The target is a bacterial DUF4145 domain-containing protein.

Target sequence: MSVVRVTRGYLEKITHQLNGSYDRGWYDACAVMMRKLIETLIIDVFEEQGMASKIQRPTGDFVQLDALVGRVAGQASWNLSRTTKQALSDVKKLGDNSAHGRRFAAHRGDIDGLRVGFRAAVQELIDLGGLGSGH

Starting minibinder sequence: SEEEEYREVAFEYLREVLEDILEELGSDEPVDPDELDELADRAYDVLPRPDDLGELVNELKERAFEAARDAENPREAILRAMRDFLDEVRAQ

The predicted pose of the binder on its target:
Amino acid sequence: MSVVRVTRGYLEKITHQLNGSYDRGWYDACAVMMRKLIETLIIDVFEEQGMASKIQRPTGDFVQLDALVGRVAGQASWNLSRTTKQALSDVKKLGDNSAHGRRFAAHRGDIDGLRVGFRAAVQELIDLGGLGSGH
Amino acid sequence: SEEEEYREVAFEYLREVLEDILEELGSDEPVDPDELDELADRAYDVLPRPDDLGELVNELKERAFEAARDAENPREAILRAMRDFLDEVRAQ
């Protein structure tokens, strides 16, 4: 459940957790934390754009990450790069496998293969939502 | 500290995994946050060693898949199976 929006400090906390898990060799945890970061960023972008209703269910809860990725990619006026859209999908896929994939175990190479795209996608989302500087 | 950093990573990972399992295998309704936290605490309480995290998660996944397979109420079956497993591990 991700209905609680915290300050920029929580983005730093998630980033610290994913880096810490990577350094310890906990690659499934790293993948799940990468997925959590993109989920949180997508929600923040919709909220900062005043469009939270586009990612809410009738009950008021936010839709799940699969729908979030589709909806952020579907906002044509936001001009997300094709590379970012692909990275969001790839991070979701790895994180899903690490969280509930039967007999799946992520390896260092799985994370390393996503790193460049992931960093670019995170930066694009931060820029889109104005989340980095508050300007 | 190293202990506090481990706790933060392990608890958050367990919480994400448990929520994912309950929503993907049980039902698409949001999980009750209090129930999720309680279950994550149970899982964390049986994790005295960092290297057991992956094995615990894989066992939870296996139990969830088996419980949900033919259940009339998959989410309730998963919750019961996970709690029973974690209680068994804690008793060891």

All structures and outcomes here are computed predictions, untested by experiment.

## Trial 1: Position 12

Is aspartate in place of the binder's Glu12 predicted to enhance affinity, reduce it, or be neutral?

Result: Affinity-reducing, sharply so in the prediction. In the starting design, our first baseline, Glu12 on helix 1 lies against target Gln17 and Met33 and forms a salt bridge with Lys36. Aspartate carries the same charge on a shorter arm, perhaps awkwardly beside the nonpolar methionine, but no reliable complex emerges to confirm this.

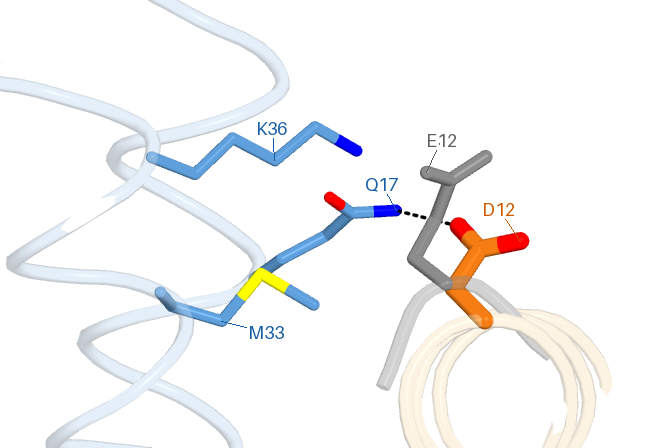
Aspartate (orange) in place of binder Glu12 (gray), with target Gln17, Met33 and Lys36 (blue). In every panel, a dashed line is a polar contact in that particular model; the description keeps to bonds found in a majority of the models.

## Trial 2: Positions 20, 23 and 61

Which way does predicted affinity move with glutamate in place of binder Asp20, aspartate in place of Glu23 and arginine in place of Lys61?

Result: Steeply downward. In the baseline, Asp20 pairs with target Arg35 and hydrogen-bonds to His100, while Glu23 grazes target Gln64. Lys61, on helix 3, hydrogen-bonds to the target backbone at Ser98 and Gly101. Every charge is preserved, yet the variant cannot be placed with confidence.

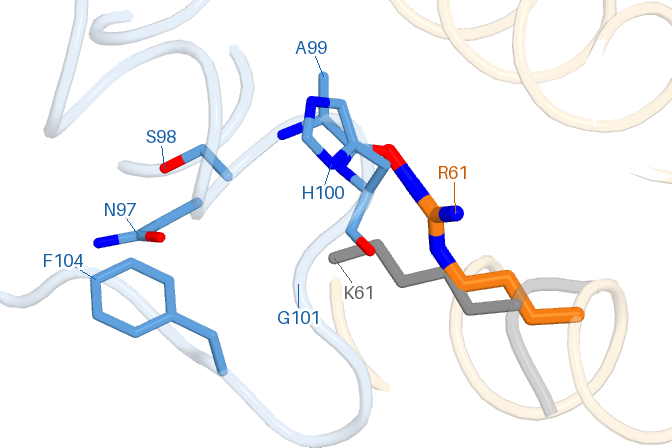
Arginine in place of binder Lys61, near target Ser98, His100 and Gly101.

## Trial 3: Positions 5 and 9

Is the binder improved by glutamine in place of Glu5 and asparagine in place of Val9?

Result: It appears not; predicted binding worsens greatly. On helix 1, Glu5 forms a salt bridge with target Arg24, and Val9 rests against target Gln17 and Trp26. Losing either the charge or the nonpolar surface could matter, but the variant's position is too uncertain to tell.

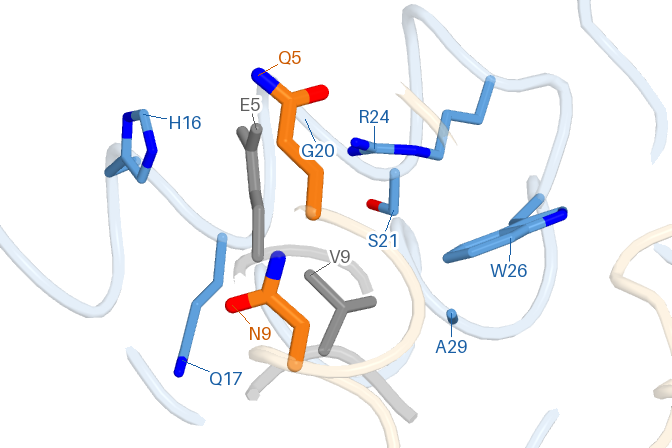
Glutamine and asparagine in place of binder Glu5 and Val9, overlaid on the earlier pose near target Gln17, Arg24 and Trp26.

## Trial 4: Position 61

How should arginine in place of binder Lys61, alone, rank against the baseline?

Result: Far below it in predicted binding. Besides its backbone hydrogen bonds, lysine lies along target Ala99 and His100. Arginine yields no dependable pose, suggesting that its broader tip fits poorly here.

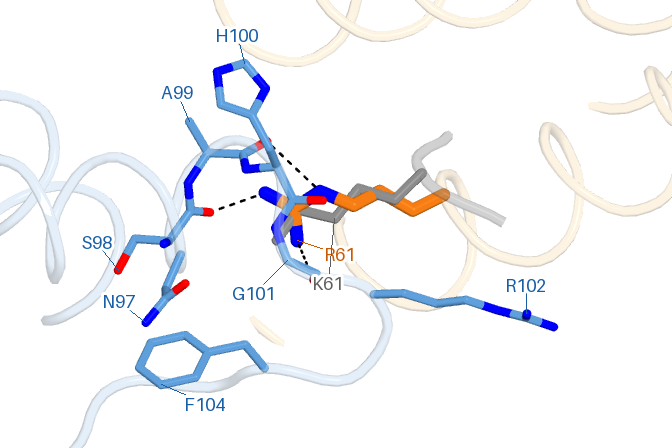
Arginine in place of binder Lys61, beside target Asn97 through Arg102.

## Trial 5: Position 12

How would you categorise alanine in place of binder Glu12: affinity-enhancing, affinity-reducing or affinity-neutral?

Result: Predicted to be affinity-enhancing. Alanine keeps the contact with target Met33 while giving up Gln17 and the Lys36 salt bridge. Given aspartate's outcome, the benefit probably comes from being nonpolar as well as small. This variant becomes the baseline.

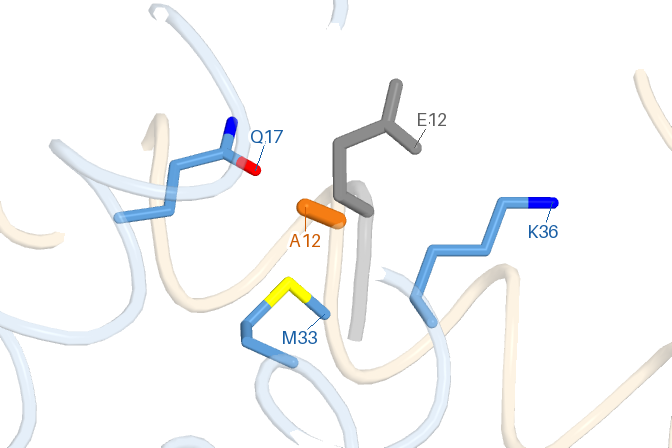
Alanine in place of binder Glu12, with target Gln17, Met33 and Lys36.

## Trial 6: Position 2

Where does predicted affinity go with aspartate in place of binder Glu2?

Result: Essentially nowhere. Both acids form a salt bridge with target Arg24, so the start of helix 1 seems to tolerate a shorter reach. The baseline keeps Glu2.

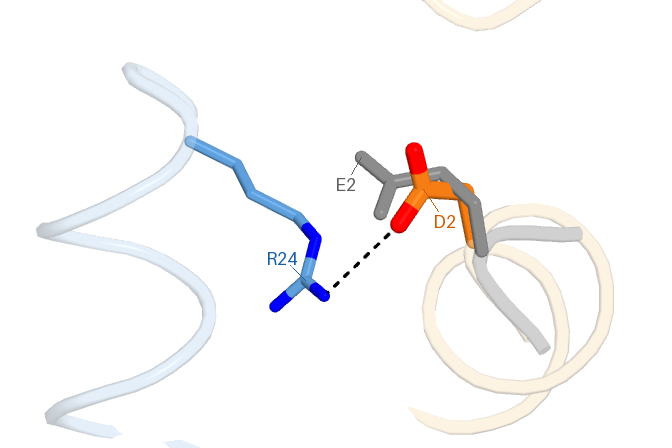
Aspartate in place of binder Glu2, beside target Arg24.

## Trial 7: Positions 20 and 62

Do asparagine in place of Asp20 and valine in place of Glu62 improve the binder?

Result: Apparently not; modelled binding is much weaker. Asn20 offers target Arg35 a hydrogen bond instead of a salt bridge. Val62, on helix 3, touches target Arg103 but cannot replace glutamate's pairing with Arg102. Binder Glu16 also loses its bridge to Arg35. These arginines likely favor acidic partners, though neither substitution is isolated.

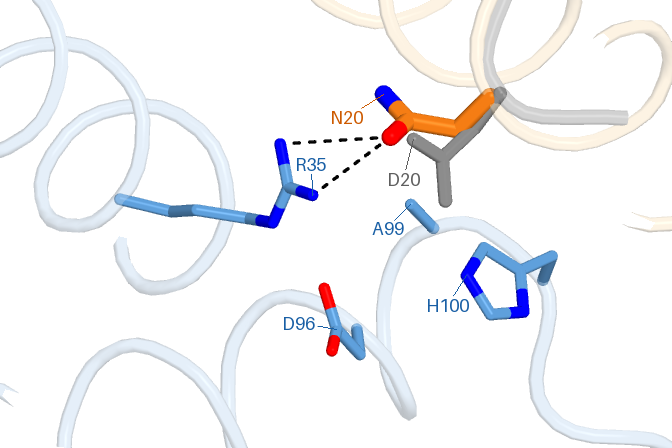
Asparagine in place of binder Asp20, with target Arg35, Asp96, Ala99 and His100.

## Trial 8: Position 61

Where does glutamine in place of binder Lys61 rank against the baseline?

Result: Far below it in computed binding. Glutamine still touches target His100, but hydrogen-bonds to the backbone of Ala99 rather than Ser98 and Gly101. The altered bonding or lost charge may be responsible; a new salt bridge from binder Glu62 to target Arg103 does not compensate.

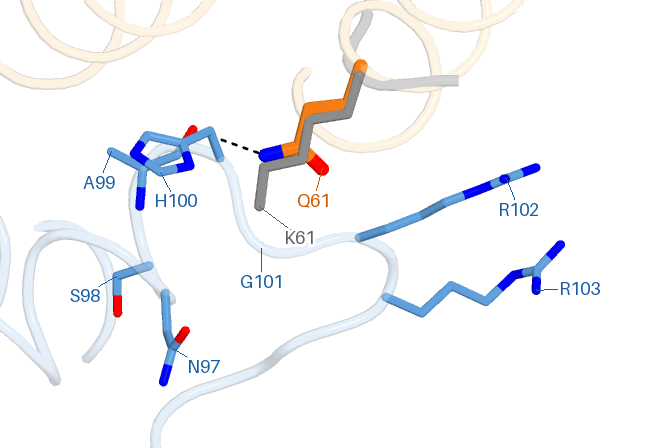
Glutamine in place of binder Lys61, beside target Asn97 through Arg103.

## Trial 9: Positions 5, 9 and 20

Are arginine in place of binder Glu5, proline in place of Val9 and asparagine in place of Asp20 together enhancing, reducing or neutral for affinity?

Result: Affinity-reducing, as modelled. The binder shifts, with Arg5 pairing with target Asp23 where Glu5 paired with Arg24. Pro9 trades target Trp26 for Met33, and Asn20 lacks the bridge to target Arg35. Proline may also strain helix 1, but the causes cannot be separated.

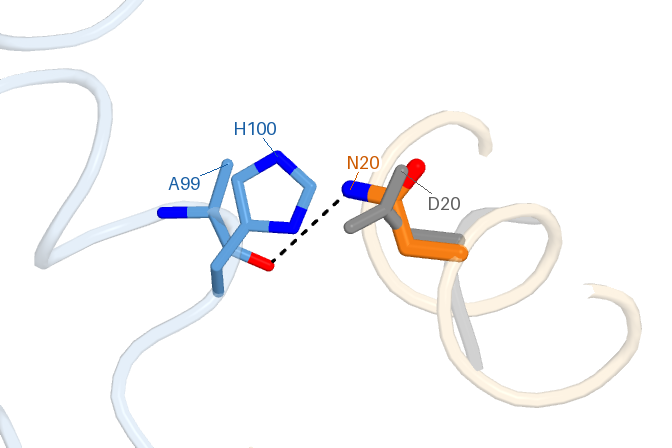
Asparagine in place of binder Asp20, near target Ala99 and His100, with the old binder overlaid on the new pose.

## Trial 10: Positions 13 and 62

Which direction does predicted affinity take with lysine in place of binder Tyr13 and arginine in place of Glu62?

Result: Far downward, with no trustworthy complex. Tyr13, on helix 1, covers target Asp28, Ala29 and Val32 and hydrogen-bonds to the Ser98 backbone. Lysine may substitute poorly for that ring, while Arg62 could repel target Arg102.

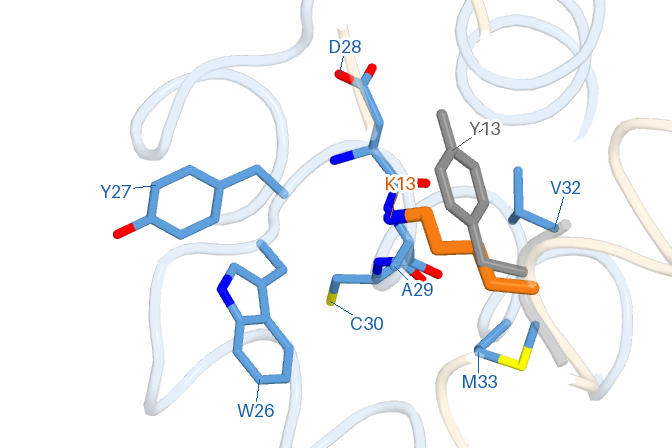
Lysine in place of binder Tyr13, overlaid on the earlier pose near target Asp28, Ala29 and Val32.

## Trial 11: Positions 16, 24 and 62

Is the binder better with aspartate in place of Glu16, arginine in place of Glu24 and leucine in place of Glu62?

Result: It appears not; expected binding falls sharply. In the baseline, Glu16 bridges target Arg35 and Lys36, Glu24 leans on target His100, and Glu62 pairs with target Arg102. Shortening, reversing and removing these charges plausibly spoils the match, though the variant's own contacts are unresolved.

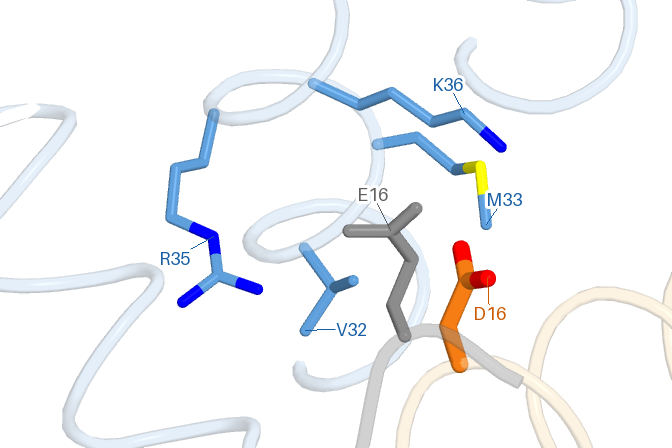
Aspartate in place of binder Glu16, with target Val32, Met33, Arg35 and Lys36.

## Trial 12: Positions 13, 53 and 61

How does a binder with phenylalanine in place of Tyr13, proline in place of Leu53 and glutamine in place of Lys61 rank against the baseline?

Result: Far above it in predicted binding. Phe13 loses the hydrogen bond to target Ser98 but still covers Asp28, Ala29 and Val32. Pro53, on helix 3, meets target Trp26, whereas leucine had no lasting contact. Binder Ala10 also reaches that ring as Pro50 leaves it. Gln61 hydrogen-bonds to the target backbone at Ser98 and Ala99.

Since glutamine alone did badly, nonpolar packing may be driving the gain, but no single substitution can be credited. All three enter the baseline.

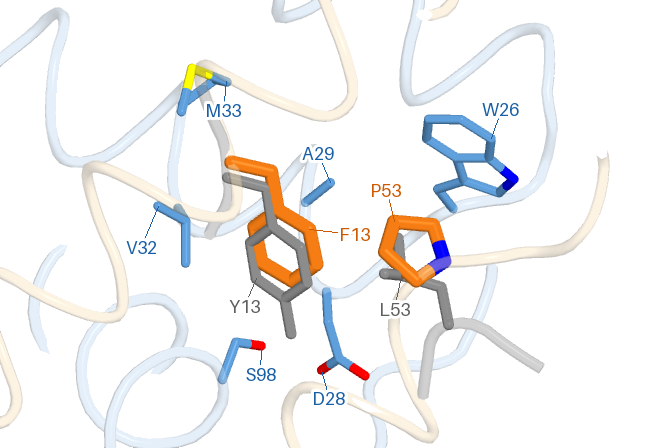
Phenylalanine and proline in place of binder Tyr13 and Leu53, near target Trp26, Asp28, Ala29 and Val32.

## Trial 13: Position 52

Would you call tryptophan in place of binder Asp52 affinity-enhancing, affinity-reducing or affinity-neutral?

Result: Strongly affinity-reducing, by prediction. This loop position keeps touching target Trp26 and adds Ala29. However, binder Val9 loses target Gly20 and Ser21, and binder Ala10 loses Trp26. The bulky ring may be nudging helix 1 out of place.

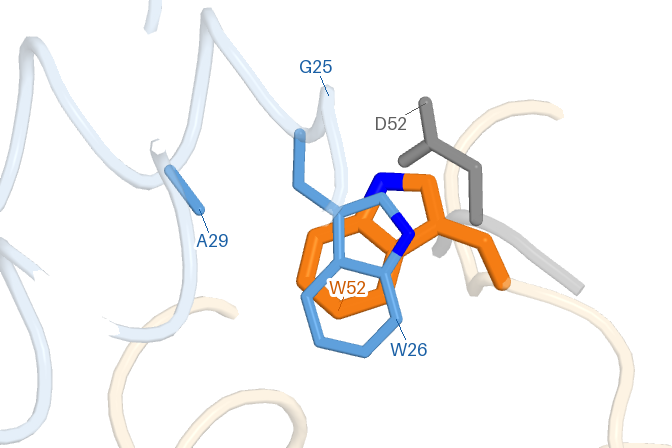
Tryptophan in place of binder Asp52, with target Gly25, Trp26 and Ala29.

## Trial 14: Positions 24, 28 and 51

How does predicted affinity move with glutamine in place of binder Glu24, serine in place of Asp28 and glutamate in place of Asp51?

Result: It stays about level. Gln24 remains against target His100 and adds a hydrogen bond to Gln64. In the binder's loops, Ser28 loses the salt bridge to target Arg57 but keeps its backbone hydrogen bond, and position 51 still only skims target Trp26. The effects may cancel or simply be small. The baseline stands.

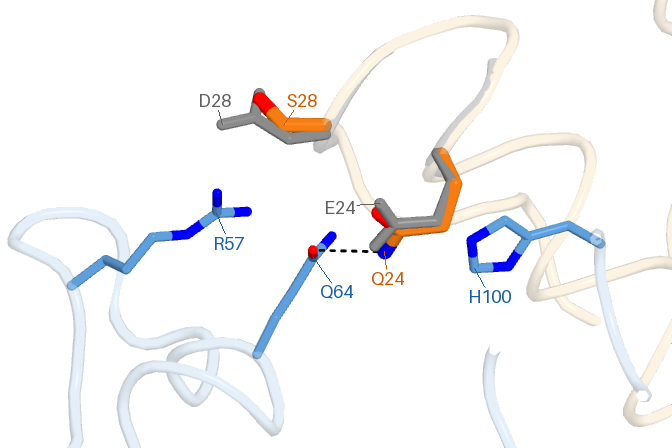
Glutamine and serine in place of binder Glu24 and Asp28, with target Arg57, Gln64 and His100.

## Trial 15: Positions 24, 61 and 62

Does the binder benefit from methionine in place of Glu24, arginine in place of Gln61 and lysine in place of Glu62?

Result: Seemingly not; predicted binding worsens. Met24 maintains contact with target His100, and Arg61 bonds to the target backbone at Ser98 and Gly101. Lys62 forfeits the salt bridges to target Arg102 and Arg103. That charge reversal is a likely cause, although Arg61 was also harmful alone earlier.

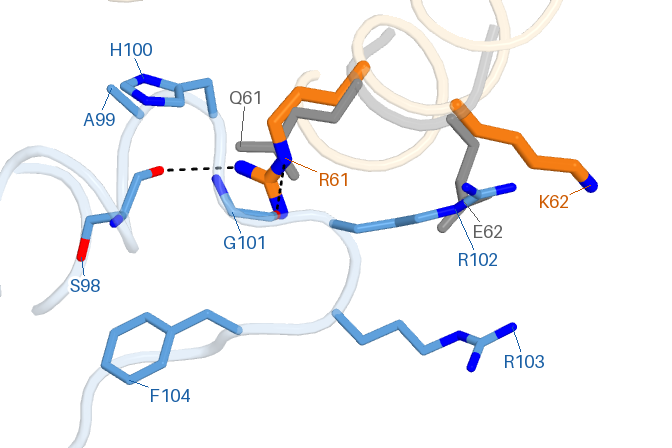
Arginine and lysine in place of binder Gln61 and Glu62, beside target Ser98 through Phe104.

## Trial 16: Positions 58 and 65

How should glutamine in place of binder Asn58, with tryptophan in place of Phe65, rank against the baseline?

Result: Above it in predicted binding. On helix 3, Gln58 brushes target Phe104, as asparagine did, and also Ala105. Trp65 keeps an aromatic ring against target Arg102 and adds a hydrogen bond to the His100 backbone, which phenylalanine's ring cannot donate. That bond plausibly helps, though tryptophan is not tested alone. Both substitutions are kept.

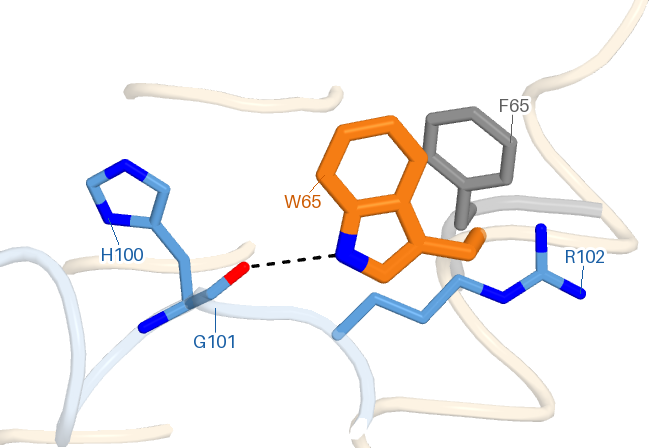
Tryptophan in place of binder Phe65, with target His100, Gly101 and Arg102.

## What the predictions favor

The best design comes from trial 16 and carries Ala12, Phe13, Pro53, Gln58, Gln61 and Trp65. Its interface is confidently modelled, and its predicted binding is far better than at the start.

Final sequence: SEEEEYREVAFAFLREVLEDILEELGSDEPVDPDELDELADRAYDVLPRPDDPGELVQELQERAWEAARDAENPREAILRAMRDFLDEVRAQ

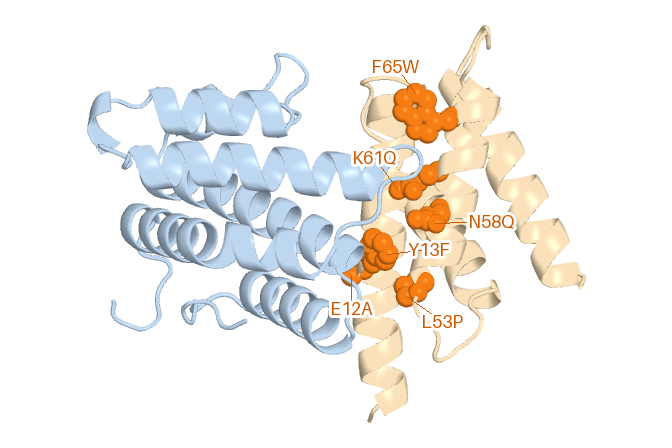
The final complex, with the target pale blue, the binder pale orange and the substituted side chains as orange spheres.

The predictions favor compact nonpolar binder residues, with Val9, Ala10 and Pro53 around target Trp26 and Ala12 against target Met33. An aromatic ring at binder position 13 suits target Ala29 and Val32. Acids at binder positions 16, 20 and 62 complement target Arg35, Lys36, Arg102 and Arg103. The target backbone from Ser98 to Gly101 takes hydrogen bonds from tryptophan at binder position 65 and from lysine or glutamine at 61, with glutamine favored only alongside Phe13 and Pro53.

In the binder, the predictions argue against aspartate at 12, tryptophan at 52 and arginine at 61. Less directly, combined substitutions warn against asparagine or proline at 9, lysine at 13, and changing the length or charge of the acids at 16, 20 and 62.